# Side-chain substitutions in a minibinder against a DUF1918 protein

The target is a bacterial DUF1918 domain-containing protein.

Target sequence: MRVGTKVEVRSRFDGSWSGGFALESEERDEAGRIVGRRVRRLSDGMVLPAVFDVGDVRRAEDRKHTWWHGTG

Starting binder: SSKATRRAVREYVRRGVLSRRFLRKVVDVLLKKAEKQDQEDAKEARRLLKRARRYLDEGKDLKRAKRLLILALSRDEAFQMVFISMMISQ

Computed backbone of the complex, before any changes:
Amino acid sequence: MRVGTKVEVRSRFDGSWSGGFALESEERDEAGRIVGRRVRRLSDGMVLPAVFDVGDVRRAEDRKHTWWHGTG
Amino acid sequence: SSKATRRAVREYVRRGVLSRRFLRKVVDVLLKKAEKQDQEDAKEARRLLKRARRYLDEGKDLKRAKRLLILALSRDEAFQMVFISMMISQ
Repeated sequence: MRVGTKVEVRSRFDGSWSGGFALESEERDEAGRIVGRRVRRLSDGMVLPAVFDVGDVRRAEDRKHTWWHGTG
Repeated sequence: SSKATRRAVREYVRRGVLSRRFLRKVVDVLLKKAEKQDQEDAKEARRLLKRARRYLDEGKDLKRAKRLLILALSRDEAFQMVFISMMISQ
């Protein structure tokens, strides 16, 4: 996932996913593993004041799949 | 860190696009959370939040309402976490 990718963020308090964000940075440990992510709110361009667990940030495009059935 | 998070929350409240309606909801949620606590920080947060509520209801002095909210948020990291959660969900 690259900086600038449109993402959704999960609230730990209610579990809901919200869009309107883009990836700002990834926090890494000494081994180079991603341990957290920071996101920018697109509506005002400001970085949210939290570091989110990797599993609480997902690509917004993961939700663009149509649920259309195959045509006959 | 908690100090960096507090500073970042302050800057977001000052400079972010946060509607009066959203700020009013934040104040209500924080007041409810603070009502159940007898600590001095919770009592002070309630005083600050009640004044912020008045400014928000009067439709004036948004900057002052934001300042009061920032002061209340600084009293307890749990309040900061509530604010962040509400920002995500708005």

All structures and effects here are computed, not measured, and come from comparing predicted interfaces.

## Thr5→Asn and Ser89→Lys

This candidate outperforms the starting binder in silico and becomes the incumbent. In binder helix 1, Thr5 only grazes target Pro49, whereas Asn5 rests on target Ala50 and hydrogen-bonds to the Val51 backbone. In helix 5, Ser89 has little contact, but the longer, positive Lys89 forms a salt bridge with target Asp14 and a hydrogen bond to Ser16. Either substitution could offset binder Tyr12 losing its hold on target Arg41.

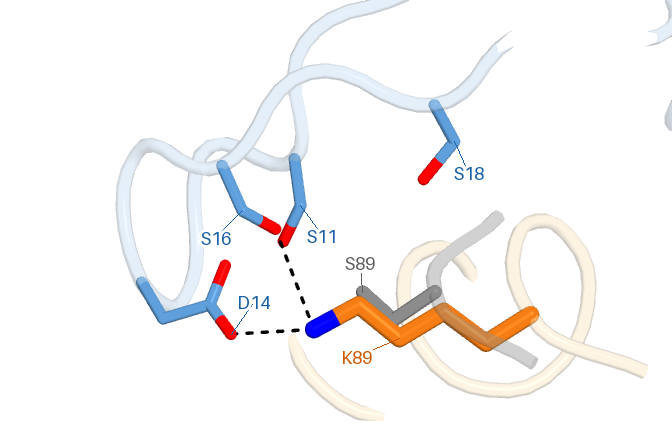
Ser89→Lys near target Ser11, Asp14, Ser16 and Ser18, with the old side chain gray, the new one orange and target residues blue. In every panel, a dashed line is a polar contact in that particular model; the text counts only contacts that most of the models share.

## Asn5→Leu, Phe83→Thr and Ile88→Ser

The candidate is far inferior by the score, and the model cannot place it reliably. Binder Ile88, in helix 5, normally nestles against target Val9, Ser11, Phe21 and Phe52, a largely greasy patch that small, polar serine probably covers poorly. Leu5 also lacks asparagine's hydrogen-bonding amide, while binder Phe83 had little contact to lose.

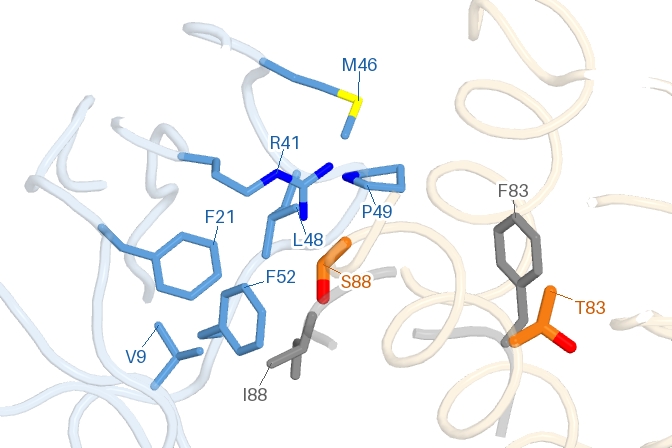
Ile88→Ser and Phe83→Thr, overlaid on the earlier pose, near target Val9, Phe21, Pro49 and Phe52.

## Ile88→Trp and Lys89→His

A large predicted loss follows, with no dependable binding geometry. Tryptophan may be too bulky for the binder's Ile88 site, and the shorter, mostly neutral histidine is a poor partner for target Asp14.

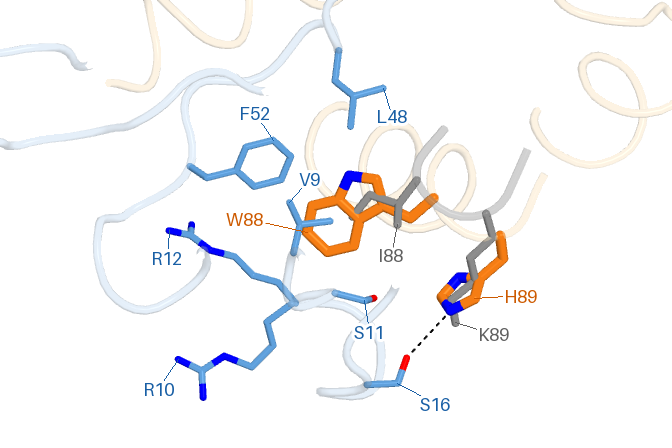
Ile88→Trp and Lys89→His near target Val9, Ser11, Ser16 and Phe52.

## Lys33→Ala and Gln80→Val

This pair is predicted to stabilize the complex greatly, and both substitutions are kept. Binder Lys33, in helix 2, only brushes target Phe13. Ala33 makes no consistent target contact, and neither does position 80 in helix 5, before or after. The contacts do not explain the gain.

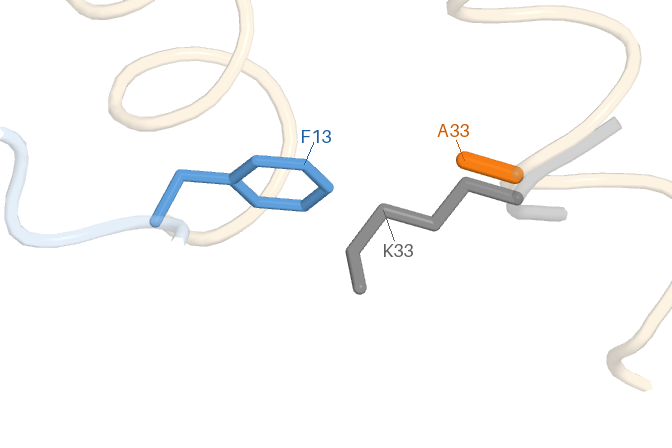
Lys33→Ala near target Phe13.

## Ala4→Asn and Asn5→Ser

The candidate underperforms the incumbent in silico. In binder helix 1, Ser5 preserves the hydrogen bond to the target's Val51 backbone but loses the packing on Ala50, and Asn4 merely skims target Glu27 and Val51. The hydrogen bond alone may be less useful than asparagine's combination of bonding and packing.

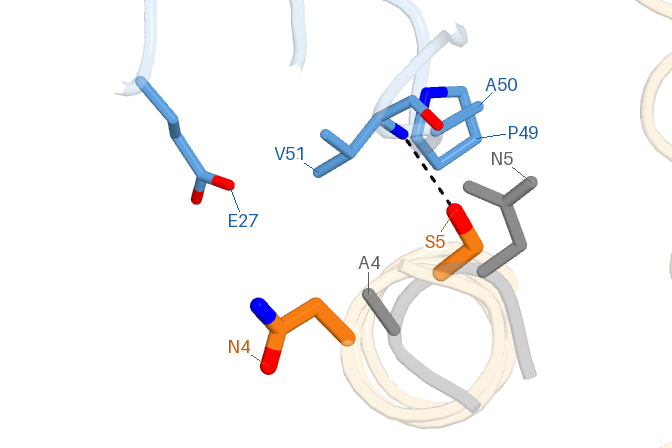
Asn5→Ser and Ala4→Asn near target Glu27, Pro49, Ala50 and Val51.

## Ile88→Trp and Lys89→Tyr

The result is far inferior by the score, and its placement is uncertain. Tyrosine cannot replace the binder's salt bridge to target Asp14, and Trp88 may again crowd the Val9 and Phe52 patch. The two effects cannot be separated.

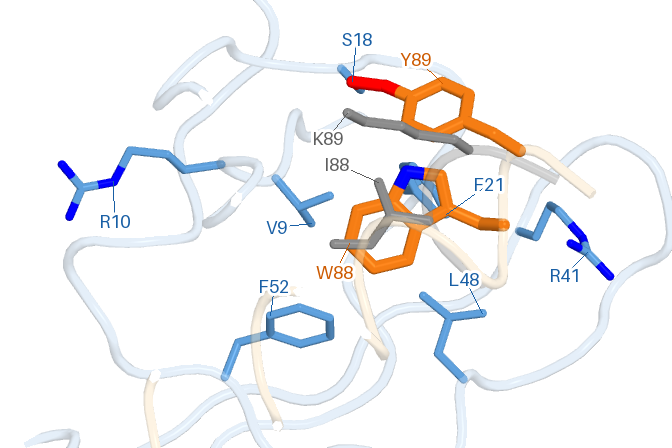
Ile88→Trp and Lys89→Tyr near target Val9, Ser18, Phe21 and Phe52.

## Val9→Leu, Met81→Phe and Gln90→Arg

Together these are predicted to destabilize the complex severely. Binder Phe81 packs more fully on target Arg12 and Phe13 than methionine does, and binder position 9 stays marginal. At the binder's C-terminus, however, Gln90's hydrogen bond and packing with target Arg41 dwindle to a slight touch, plausibly because two arginines repel. Binder Met87 also leaves target Met46.

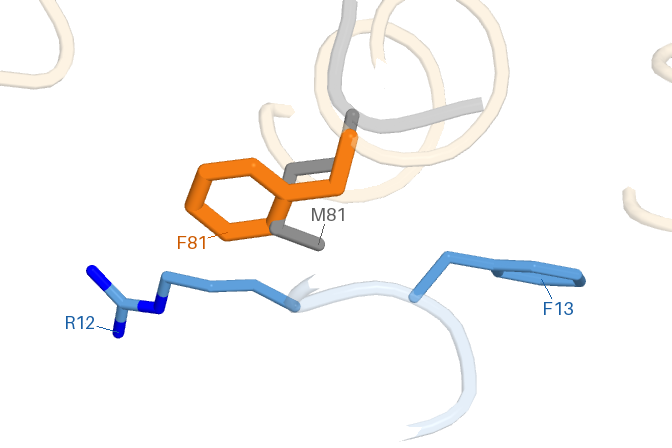
Met81→Phe near target Arg12 and Phe13.

## Ile84→Leu and Lys89→Leu

This candidate underperforms badly in silico, with no trustworthy pose. Binder Ile84, in helix 5, lies on target Ala50 and Phe52, where leucine's different branching may fit less well. Leu89 also removes the charge that pairs with target Asp14.

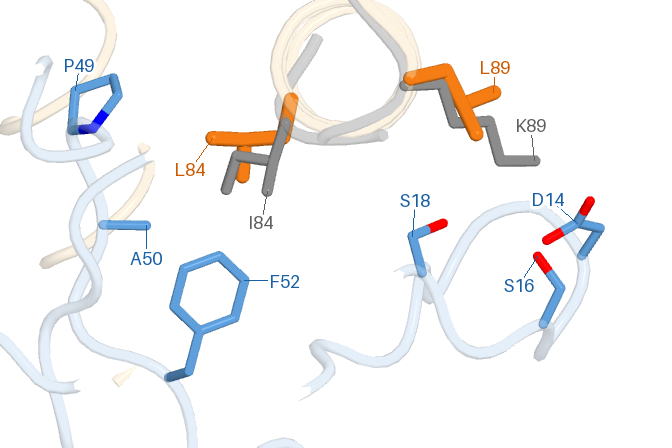
Ile84→Leu and Lys89→Leu near target Asp14, Ser16, Ala50 and Phe52.

## Ala4→Trp, Asn5→Leu and Ala8→Ser

These helix 1 substitutions bring a large predicted loss. Binder Trp4 gains packing on target Val51, and Ser8 keeps alanine's contact with Pro49. But Leu5 cannot hydrogen-bond to the target's Val51 backbone and scarcely reaches Ala50, a likely cost. Binder Met87 also loses target Met46.

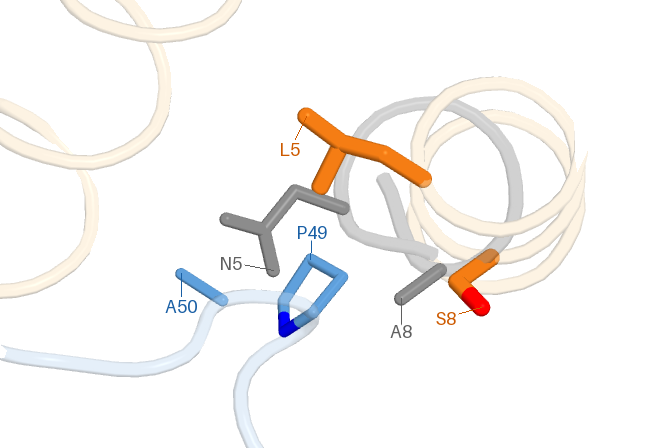
Asn5→Leu and Ala8→Ser near target Pro49 and Ala50, with the old binder overlaid on the new pose.

## Phe83→His and Lys89→Leu

By the score, this pair is far inferior. Binder position 83 has no lasting target contact in either form, while Leu89 gives up the bonds to target Asp14 and Ser16. Contacts shift around target Ser11, Arg12 and Phe13 without compensating. The missing salt bridge is the likelier cause, though His83 could act indirectly.

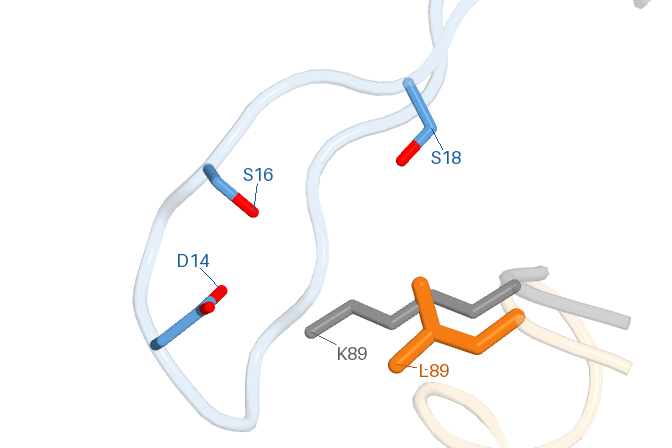
Lys89→Leu near target Asp14, Ser16 and Ser18.

## Val9→Met, Ser85→Lys and Ile88→Trp

Strong destabilization of the complex is predicted, and no convincing pose emerges. Binder Ser85 hydrogen-bonds to target Ser11 and sits against Phe13, where lysine may not fit. Binder Val9 is peripheral, but Trp88 has accompanied large losses before, so Lys85 cannot be singled out.

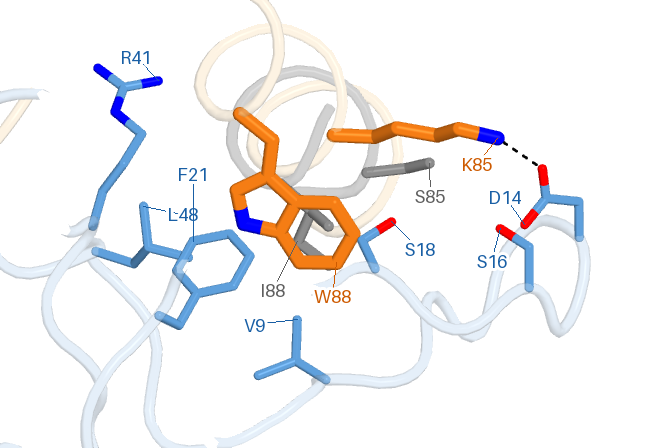
Ile88→Trp and Ser85→Lys near target Val9, Asp14, Ser16 and Phe21.

## Tyr12→Lys, Ile84→Tyr and Gln90→Tyr

The predicted loss is large, and the binder's position is unresolved. Three contacts change at once: binder Tyr12 on target Met46 and Pro49, Ile84 on target Ala50 and Phe52, and Gln90 on target Arg41. Lysine probably suits the first, nonpolar surface poorly, and tyrosine may be oversized at the second.

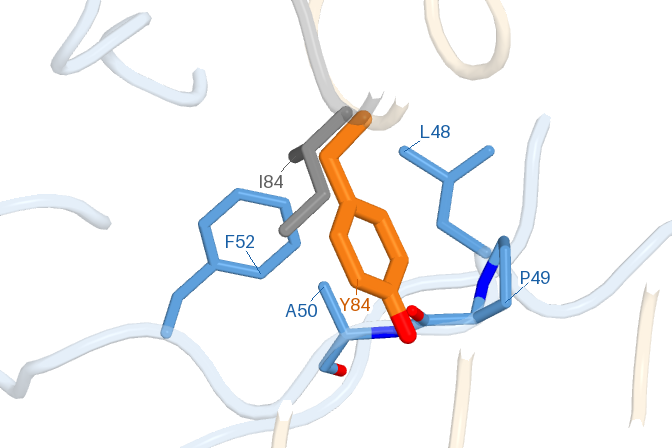
Ile84→Tyr, overlaid on the earlier pose, near target Leu48, Pro49, Ala50 and Phe52.

## Ala4→Arg, Met81→Gln and Met87→Leu

This candidate outperforms the incumbent in silico and replaces it. Binder Arg4 reaches target Glu27 for a salt bridge that alanine cannot make, and Gln81 packs on target Arg12, which methionine only brushes. Binder Leu87 drops target Met46 but keeps Pro49 and the backbone hydrogen bond to Arg41. The new charge pair is a plausible contributor, though it is not tested alone.

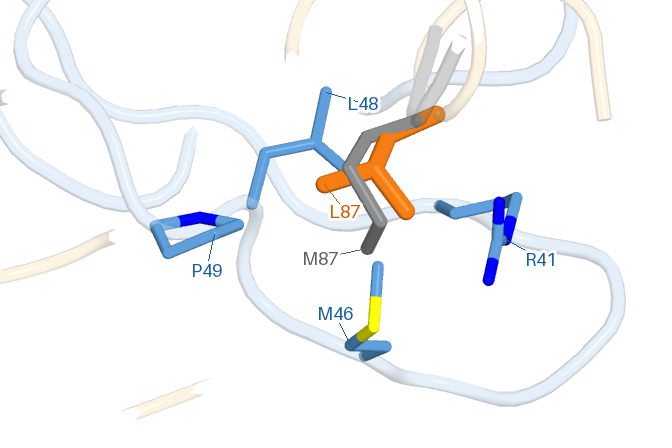
Met87→Leu near target Arg41, Met46, Leu48 and Pro49.

## Ala8→Leu, Ala78→Leu and Met86→Val

The candidate yields a predicted gain and becomes the incumbent. Binder Leu8 extends alanine's contact with target Pro49 to Ala50, and Leu78 in helix 5 newly reaches target Phe13. Binder position 86 stays off the interface. The added hydrophobic packing seems to outweigh binder Lys89 losing target Ser16 and binder Arg4 approaching the like-charged target Arg38.

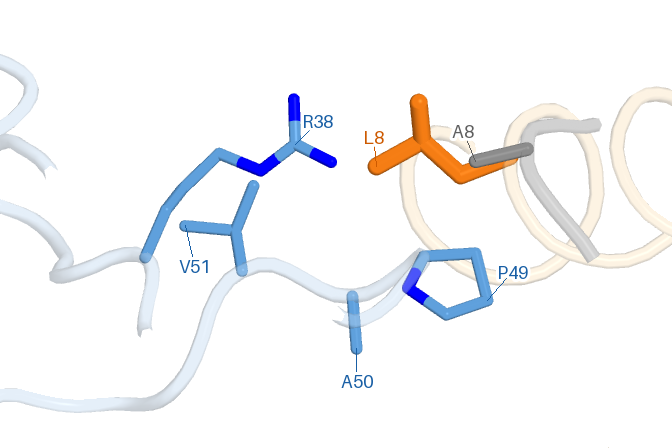
Ala8→Leu near target Arg38, Pro49, Ala50 and Val51.

## Leu8→Phe and Ile88→Val

This pair is predicted to destabilize the complex. The smaller Val88 keeps target Val9 and Phe52 but loses Ser11 and Phe21. Binder Phe8 trades target Ala50 for Arg38 and Val51, while binder Arg4 and Leu78 lose packing. An underfilled site at 88, a bulky ring at 8, or both may be responsible.

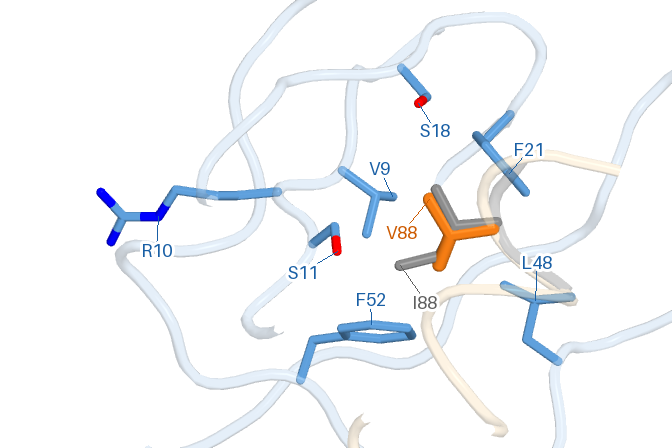
Ile88→Val near target Val9, Ser11, Phe21 and Phe52.

## Leu78→Ile and Ile84→Val

The candidate is about level by the score, so the incumbent stays. Binder Ile78 still touches target Phe13, and Val84 still covers target Ala50 and Phe52. Both sites appear to tolerate these conservative changes.

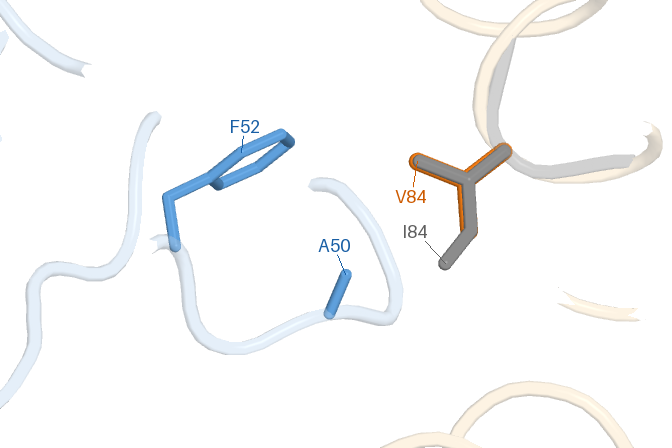
Ile84→Val near target Ala50 and Phe52.

## The final design and what the predictions favor

The best design is the incumbent formed by Ala8→Leu, Ala78→Leu and Met86→Val. It also carries Ala4→Arg, Thr5→Asn, Lys33→Ala, Gln80→Val, Met81→Gln, Met87→Leu and Ser89→Lys. It far outperforms the starting binder in silico, with a confidently modelled interface.

Final binder: SSKRNRRLVREYVRRGVLSRRFLRKVVDVLLKAAEKQDQEDAKEARRLLKRARRYLDEGKDLKRAKRLLILALSRDELFVQVFISVLIKQ

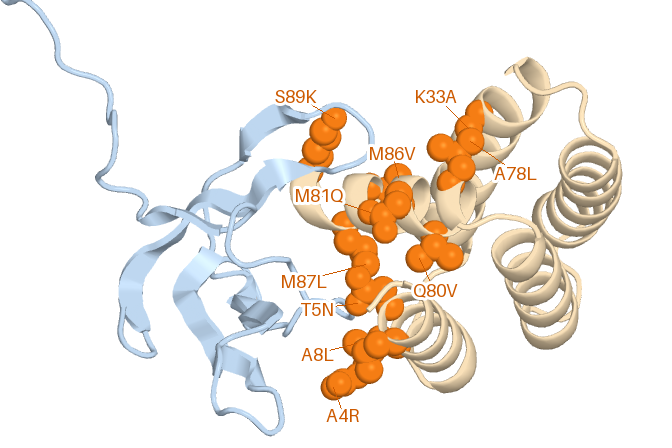
The final complex, with the target pale blue, the binder pale orange and side chains that differ from the start as orange spheres.

The predictions favor moderately sized hydrophobic side chains on binder helices 1 and 5: Ile88 against target Val9, Phe21 and Phe52, isoleucine or valine at 84 against Ala50 and Phe52, Leu8 on Pro49 and Ala50, and leucine or isoleucine at 78 on Phe13. Binder Tyr12 adds cover over target Met46 and Pro49.

Around this core, they favor matched polar partners: binder Arg4 with target Glu27, Lys89 with Asp14, Asn5 with the Val51 backbone, Ser85 with Ser11, and Gln90 with Arg41. Ala33 and Val80 are worth keeping together, although their benefit is unexplained.

The changes to avoid are enlarging or shrinking binder Ile88, putting leucine or tyrosine at 84, removing the charge at 89, replacing Asn5, and placing arginine opposite target Arg41. Each is inferred from candidates carrying several substitutions.